# Side-chain replacements in a nanobody designed against RSPRY1

The target was human RING finger and SPRY domain-containing protein 1 (RSPRY1).

Target sequence: LFLKEGRQLTYEKVNLSSIRAMLNSNDVSEYLKISPHGLEARCDASSFESVRCTFCVDAGVWYYEVTVVTSGVMQIGWATRDSKFLNHEGYGIGDDEYSCAYDGCRQLIWYNARSKPHIHPCWKEGDTVGFLLDLNEKQMIFFLNGNQLPPEKQVFSSTVSGFFAAASFMSYQQCEFNFGAKPF

Starting nanobody, numbered sequentially rather than by an antibody scheme: QVQLQESGGGLVQPGSSLRLSCAASGFTFSNYAMHWVRQAPGKGPEWVSSISDSGGSTNYATSVKGRFSISRDNPSKTLYLQMNSLRPEDSAVYYCARVEYDYYGPSWAFDYRGQGTQVTVSS

Computed backbone of the complex, before any changes:
Amino acid sequence: LFLKEGRQLTYEKVNLSSIRAMLNSNDVSEYLKISPHGLEARCDASSFESVRCTFCVDAGVWYYEVTVVTSGVMQIGWATRDSKFLNHEGYGIGDDEYSCAYDGCRQLIWYNARSKPHIHPCWKEGDTVGFLLDLNEKQMIFFLNGNQLPPEKQVFSSTVSGFFAAASFMSYQQCEFNFGAKPF
Amino acid sequence: QVQLQESGGGLVQPGSSLRLSCAASGFTFSNYAMHWVRQAPGKGPEWVSSISDSGGSTNYATSVKGRFSISRDNPSKTLYLQMNSLRPEDSAVYYCARVEYDYYGPSWAFDYRGQGTQVTVSS
């Protein structure tokens, strides 16, 4: 349960037995399918579908991973409660000042409805994408198969409530979340 | 001023091959990842394939993986899609696309500048 970039990051494992760590079927756009275990999502609609997870974090250092099941357009990262699902207008996570997202298909980081390139190659089916939120240093770090990008800090310039893991899916895209039930 | 012009479509039988080309101008082609997107009548856009700015990394929609091959030639500012073993469900207008950096707007979008090229697969 440690992240390593030549060293272990220290984090406290929170007991989530009273709060199931999964995708939130009550905080999801209309046409996103969520698996019975709550850890896998798939869009089969022609719209851009979004979801937040069940837990909100406001202190410490947090980490989750995603397995790329399909290698198409998905935007995955962190969003506050203030981030809106404007999915009928084509807006997803990363399209406001309250969220930041990694796009491994188009090789972009999305923040405030603006994109910038990143240096990771296109993600492929089976790849592991890592998502670190450091609320002590106020930074987000994205990983592809253990290789990190430079930290993202701009999302912290807003007055923030806590963050949720979040994702948006273009048609036919699917991924599986690991919030710590499996070893990283 | 940004222009993307697609060509190479046509009417073919199932199992045939086509090679699409996209001529780009009005921007620094080698600075952008490029994409193929297709749209069948009455359907929304469907992402097909992407290639990194250098051409060193590619990916494909599950429905075309193993049949389609994306490539680019940065000196000639040209993007290609080799389509093999074509099926009727591949029939669509094919567009080459980019995402403009520092683009403000919906992220469920590609920047299309051409009219696309029609691919029709029927017996």
């Amino acid at each position: 349960l440690f992240l390593k970039e030549g060293r272990q990051l220290t984090y406290e494992k929170v007991n989530l037995s009273s709060i199931r760590a999964m995708l939130n079927s009550n905080d999801v756009s209309e046409y996103l399918k969520i698996s019975p275990h709550g850890l896998e999502a798939r869009c089969d609609a022609s719209s851009f579908e979004s979801v937040r997870c069940t837990f909100c974090v406001d202190a410490g250092v947090w980490y989750y991973e995603v397995t790329v099941v399909t290698s198409g357009v998905m935007q995955i990262g962190w969003a506050t409660r203030d981030s809106k699902f404007l999915n009928h207008e084509g807006y997803g996570i990363g399209d406001d000042e309250y969220s930041c997202a990694y796009d491994g298909c188009r090789q972009l980081i999305w923040y405030n409805a603006r994109s910038k390139p990143h240096i990771h190659p296109c993600w492929k089916e089976g790849d592991t994408v890592g998502f670190l939120l450091d609320l002590n240093e106020k930074q987000m770090i994205f990983f592809l198969n253990g290789n990190q990008l430079p930290p993202e800090k701009q999302v912290f310039s807003s007055t923030v409530s806590g963050f949720f893991a979040a994702a948006s899916f273009m048609s036919y895209q699917q991924c599986e979340f690991n919030f710590g039930a499996k070893p990283f | 001023q940004v222009q993307l012009q697609e060509s190479g479509g046509g009417l073919v039988q199932p199992g045939s091959s086509l090679r699409l080309s996209c001529a780009a101008s009005g921007f620094t082609f080698s600075n952008y990842a490029m994409h193929w997107v297709r749209q069948a009548p009455g359907k929304g856009p469907e992402w097909v394939s992407s290639i990194s700015d250098s051409g060193g990394s590619t990916n494909y929609a599950t429905s075309v993986k193993g049949r389609f091959s994306i490539s680019r030639d940065n000196p000639s500012k040209t993007l290609y899609l080799q389509m093999n073993s074509l099926r009727p469900e591949d029939s669509a207008v094919y567009y080459c696309a980019r995402v403009e950096y520092d683009y403000y707007g919906p992220s469920w979008a590609f920047d299309y500048r051409g009219q696309g090229t029609q691919v029709t697969v029927s017996s």

All structures and outcomes below are computed predictions, unverified by experiment.

## 1. Position 56

The variant with G to D at position 56, in CDR2, was predicted to bind slightly more strongly than the starting design and became the parent. Neither residue made a lasting target contact. Binder Y103 lost its packing against target W110, but the contacts did not explain the gain.

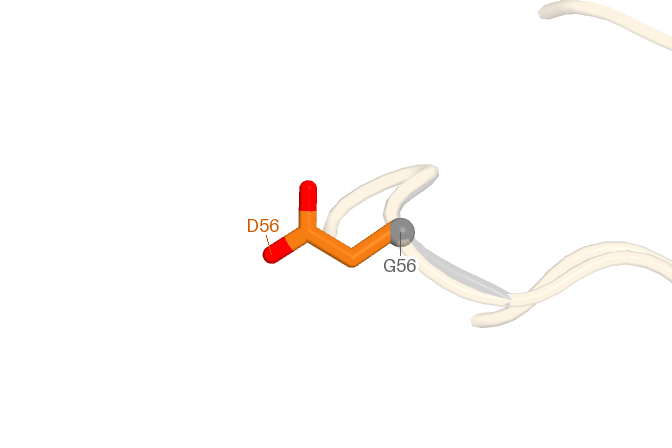
G to D at position 56, with the old residue gray and the new orange; target residues, blue in close-ups, are too distant to appear. Each close-up shows one of several predicted models, with close polar atoms joined by dashes; the text goes by what most predictions agree on, which may be fewer bonds.

## 2. Positions 62, 102 and 103

Following T to P at position 62, D to I at position 102 and Y to E at position 103, predicted affinity fell far below the parent's. In the parent, binder T62 hydrogen-bonded to target E125, binder D102 formed a salt bridge with target R114, and binder Y103 only grazed the surface.

Proline and isoleucine cannot supply those polar side-chain interactions, a possible cause of the loss. The variant could not be placed reliably on the target, however, and was dropped.

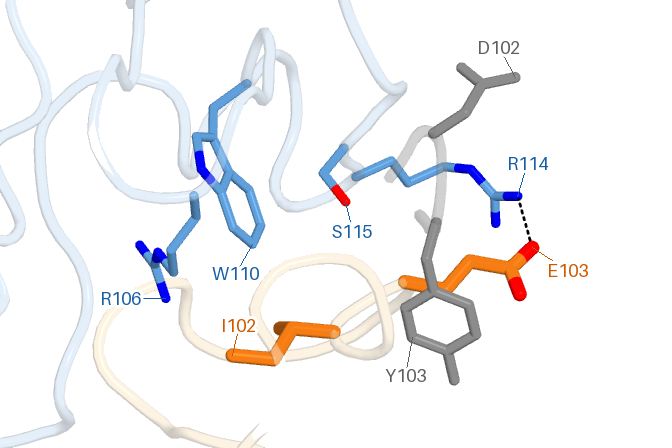
D to I at position 102 and Y to E at position 103, with the old binder overlaid on the new pose, near target R106, W110, R114 and S115.

## 3. Positions 99, 103 and 109

With V to I at position 99, Y to T at position 103 and A to T at position 109, the modelled variant looked like a better binder than the parent and succeeded it. These CDR3 residues kept their partners: residue 99 lay against target R106, L108 and W110, residue 103 brushed target A113 and R114, and the backbone of residue 109 hydrogen-bonded to target R106. Nothing here singled out one replacement.

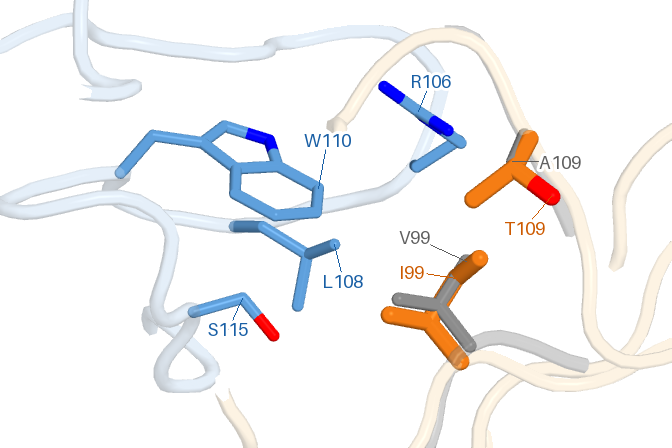
V to I at position 99 and A to T at position 109, with target R106, L108, W110 and S115.

## 4. Positions 35, 104 and 110

Once the binder acquired H to W at position 35, Y to M at position 104 and F to L at position 110, the complex was expected to be far less stable. Binder H35 and F110 had both rested against target R106, with F110 also reaching target M170, while binder Y104 had covered target Y91 and A113.

No trustworthy pose emerged, so a disturbed fit around the arginine was only a possible explanation. The parent was kept.

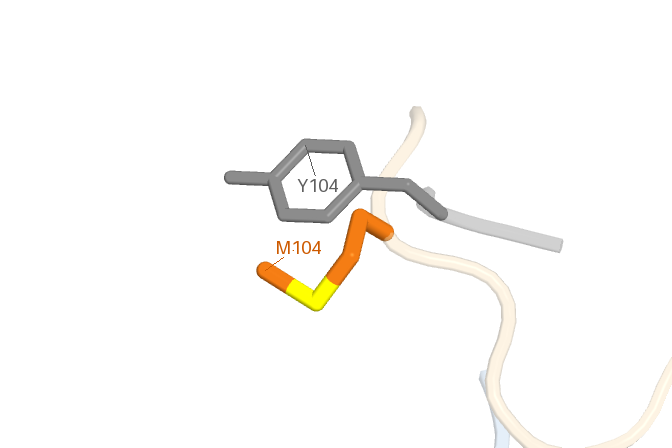
Y to M at position 104, with the old binder overlaid on the new pose and no target residue near enough to draw.

## 5. Position 99

The variant with I to V at position 99 was predicted to bind on par with the parent, which stayed. Valine retained target L108 and W110 but lost R106, and binder E46 left target Y172. Either branched hydrophobic side chain apparently suited this patch.

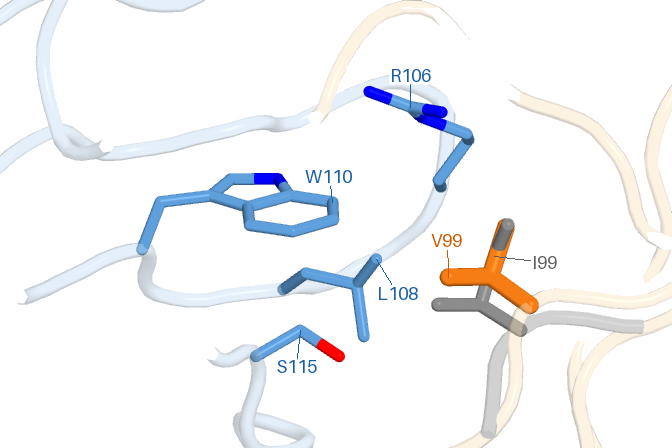
I to V at position 99, with target R106, L108, W110 and S115.

## 6. Position 109

After T to A at position 109, computed affinity increased over the parent's, and alanine was carried forward. The threonine backbone had hydrogen-bonded to target R106, whereas alanine scarcely reached it, so the contacts did not account for the improvement. A small side chain may have fitted the loop more easily.

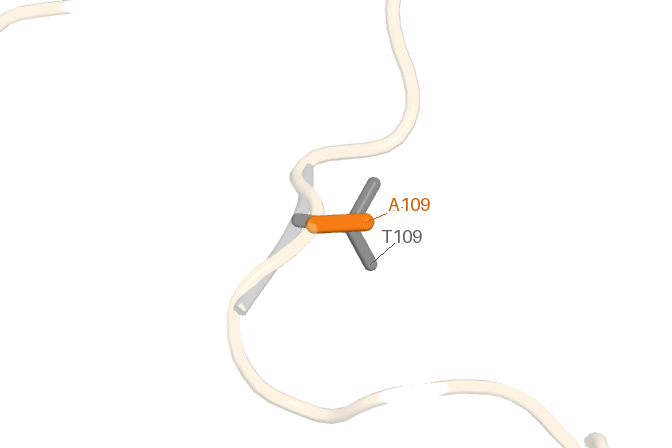
T to A at position 109, with no target residue near enough to draw.

## 7. Positions 50 and 102

With S to M at position 50 and D to T at position 102, the modelled variant looked like a far worse binder than the parent and was discarded. Binder S50 had lightly touched target C105. The longer methionine met target C122, while binder S57 lost its contacts with target P121 and C122.

Binder T102 kept a backbone hydrogen bond with target S115 but lacked the salt bridge to target R114. Crowding in CDR2, the lost charge, or both may have been responsible.

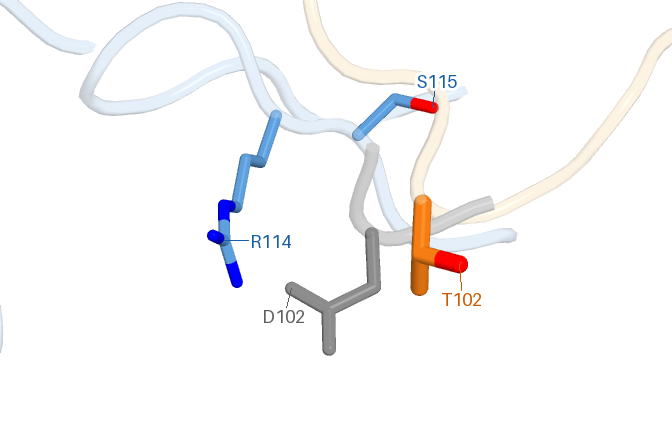
D to T at position 102, with target R114 and S115.

## 8. Position 106

Given P to N at position 106, the complex was expected to be far less stable, and the parent was retained. Like proline, asparagine lay against target G90 and Y91, and it added a hydrogen bond to the backbone of target E89. Elsewhere some contacts formed, but binder W47 lost target V73 and binder S57 lost target P121.

Proline's ring restricts the backbone and may have held CDR3 in a shape worth more than the extra bond.

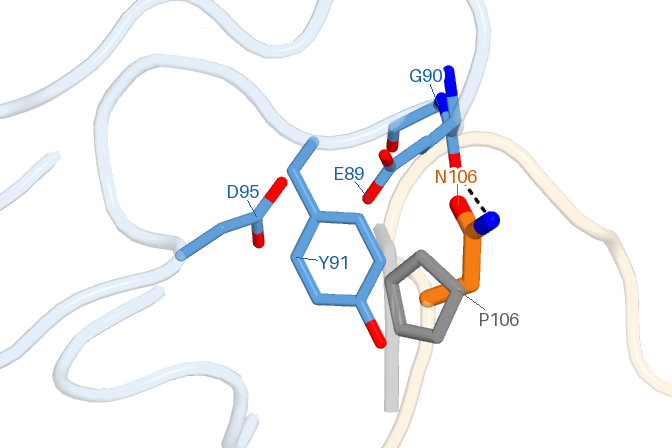
P to N at position 106, with target E89, G90, Y91 and D95.

## 9. Positions 56 and 99

The variant with D to G at position 56 and I to V at position 99 was predicted to bind about as well as the parent and was not adopted. Residue 56 still had no stable partner, and residue 99 kept target R106, L108 and W110.

This variant differed from the start only by Y to T at position 103. Its parity with an improved parent implied that threonine there was helpful, although its marginal contacts did not show why.

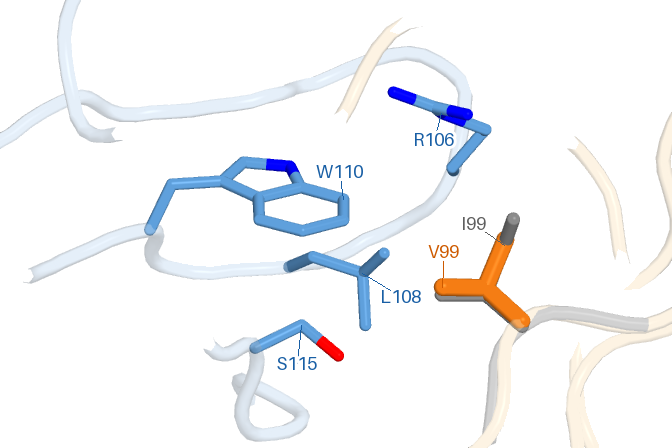
I to V at position 99, beside target R106, L108, W110 and S115.

## 10. Positions 53 and 99

Following D to G at position 53 and I to V at position 99, predicted affinity rose slightly, making this the new parent. Residue 53 had no persistent target contact in either form, valine preserved isoleucine's partners, and binder Y104 gained packing against target R114. Valine's earlier neutrality hinted at an indirect contribution from glycine, which was not tested alone.

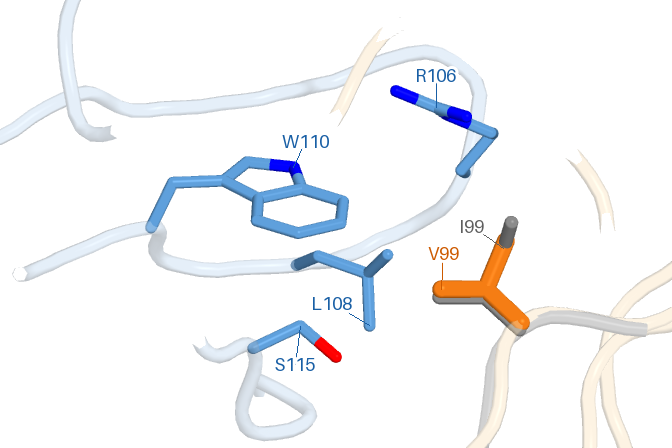
I to V at position 99, shown with target R106, L108, W110 and S115.

## 11. Positions 102 and 103

With D to G at position 102 and T to E at position 103, the modelled variant looked like a worse binder than the parent and was set aside. Glycine maintained backbone bonding to target S115 but gave up the salt bridge with target R114. Glutamate, like the threonine before it, only skimmed that arginine. A negative charge one position along apparently could not stand in for binder D102.

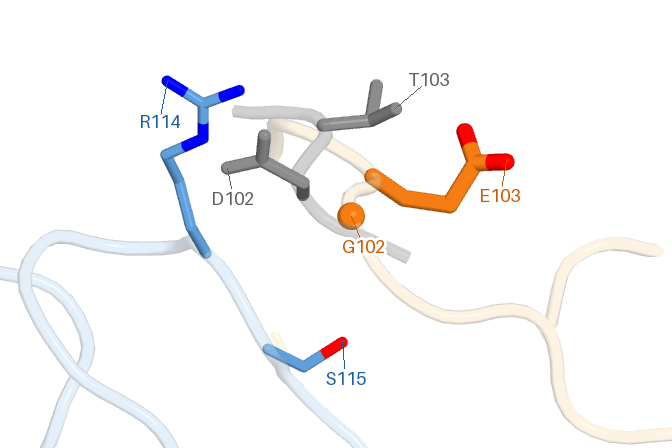
D to G at position 102 and T to E at position 103, with target R114 and S115.

## 12. Positions 58, 106 and 107

Once the binder acquired T to D at position 58, P to V at position 106 and S to L at position 107, the complex was expected to be far less stable. Residue 58 kept its backbone bond to target K124. Binder S107 had hydrogen-bonded to target Q75 and D95 through its side chain, and to target G90, D95 and R106 through its backbone. Leucine merely rested on G90.

The pose shifted, and binder V106 took over several of the serine's neighbours. Losing a hydroxyl in this polar site plausibly contributed to the decline. The parent stayed.

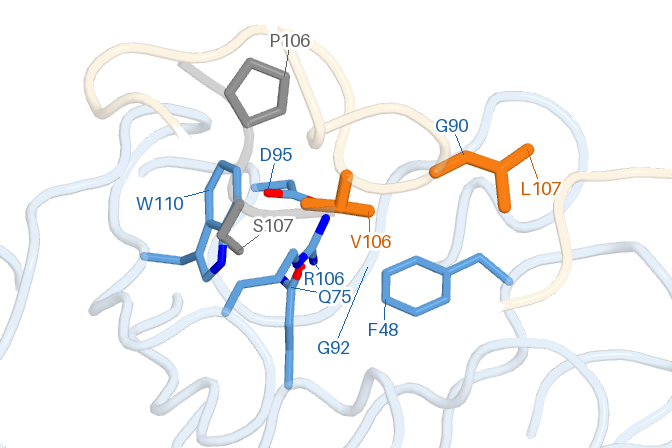
P to V at position 106 and S to L at position 107, with the old binder overlaid on the new pose, among target F48, Q75, G90, D95, R106 and W110.

## 13. Positions 53 and 104

The variant with G to D at position 53 and Y to R at position 104 was predicted to bind on par with the parent, which was kept. Residue 53 again lacked a steady partner. Binder R104 still lay against target R114, but exchanged tyrosine's packing with target Y91 and A113 for hydrogen bonds to target N112, perhaps a roughly even trade.

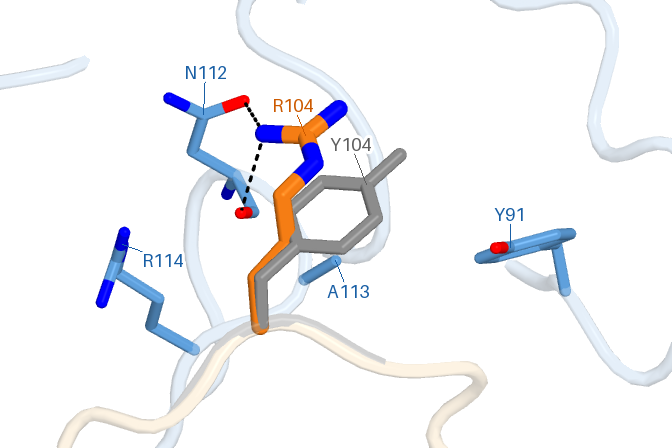
Y to R at position 104, with target Y91, N112, A113 and R114.

## 14. Positions 50 and 106

After S to F at position 50 and P to N at position 106, computed affinity fell far below the parent's, and the variant was dropped. Phenylalanine reached target Q107 and C122, asparagine again bonded to target E89, and binder S57 again lost target P121. Asparagine alone had already caused a large predicted loss, so phenylalanine's share was unknown.

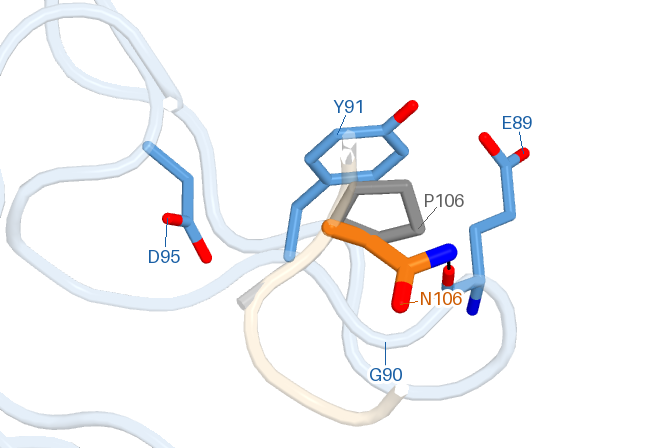
P to N at position 106, beside target E89, G90, Y91 and D95.

## The resulting design and the target's preferences

The best design came from step 10 and was predicted to bind far better than the start, with a confidently modelled interface. It carried D to G at position 53, G to D at position 56 and Y to T at position 103, all at sites with little or no target contact.

Final sequence: QVQLQESGGGLVQPGSSLRLSCAASGFTFSNYAMHWVRQAPGKGPEWVSSISGSGDSTNYATSVKGRFSISRDNPSKTLYLQMNSLRPEDSAVYYCARVEYDTYGPSWAFDYRGQGTQVTVSS

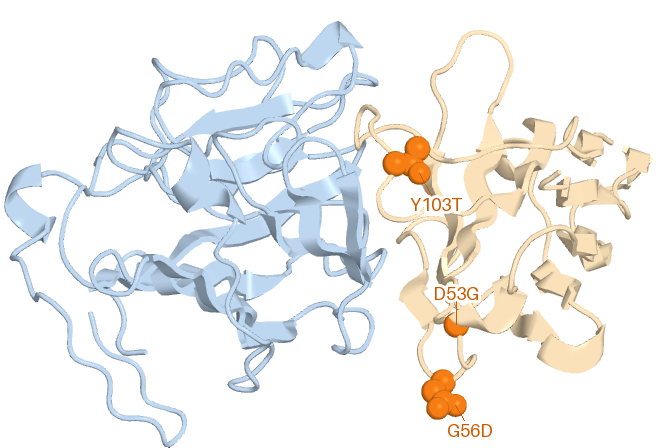
The final complex, with the target pale blue, the binder pale orange and side chains that differ from the start as orange spheres.

The predictions favored preserving the binder's CDR3 core: valine or isoleucine at 99 against target L108 and W110, aspartate at 102 opposite target R114, proline at 106, and probably a small hydroxyl side chain at 107 for target Q75 and D95. Alanine was preferred to threonine at 109, threonine to tyrosine at 103, and position 104 appeared to accept tyrosine or arginine.

Binder H35, W47, W108 and F110 supplied ring packing, while residues 57 to 59 and K65 added polar contacts, although none was varied alone. The predictions disfavored asparagine at 106 and, in combined replacements, bulk at 50 or 107 and loss of the charge at 102.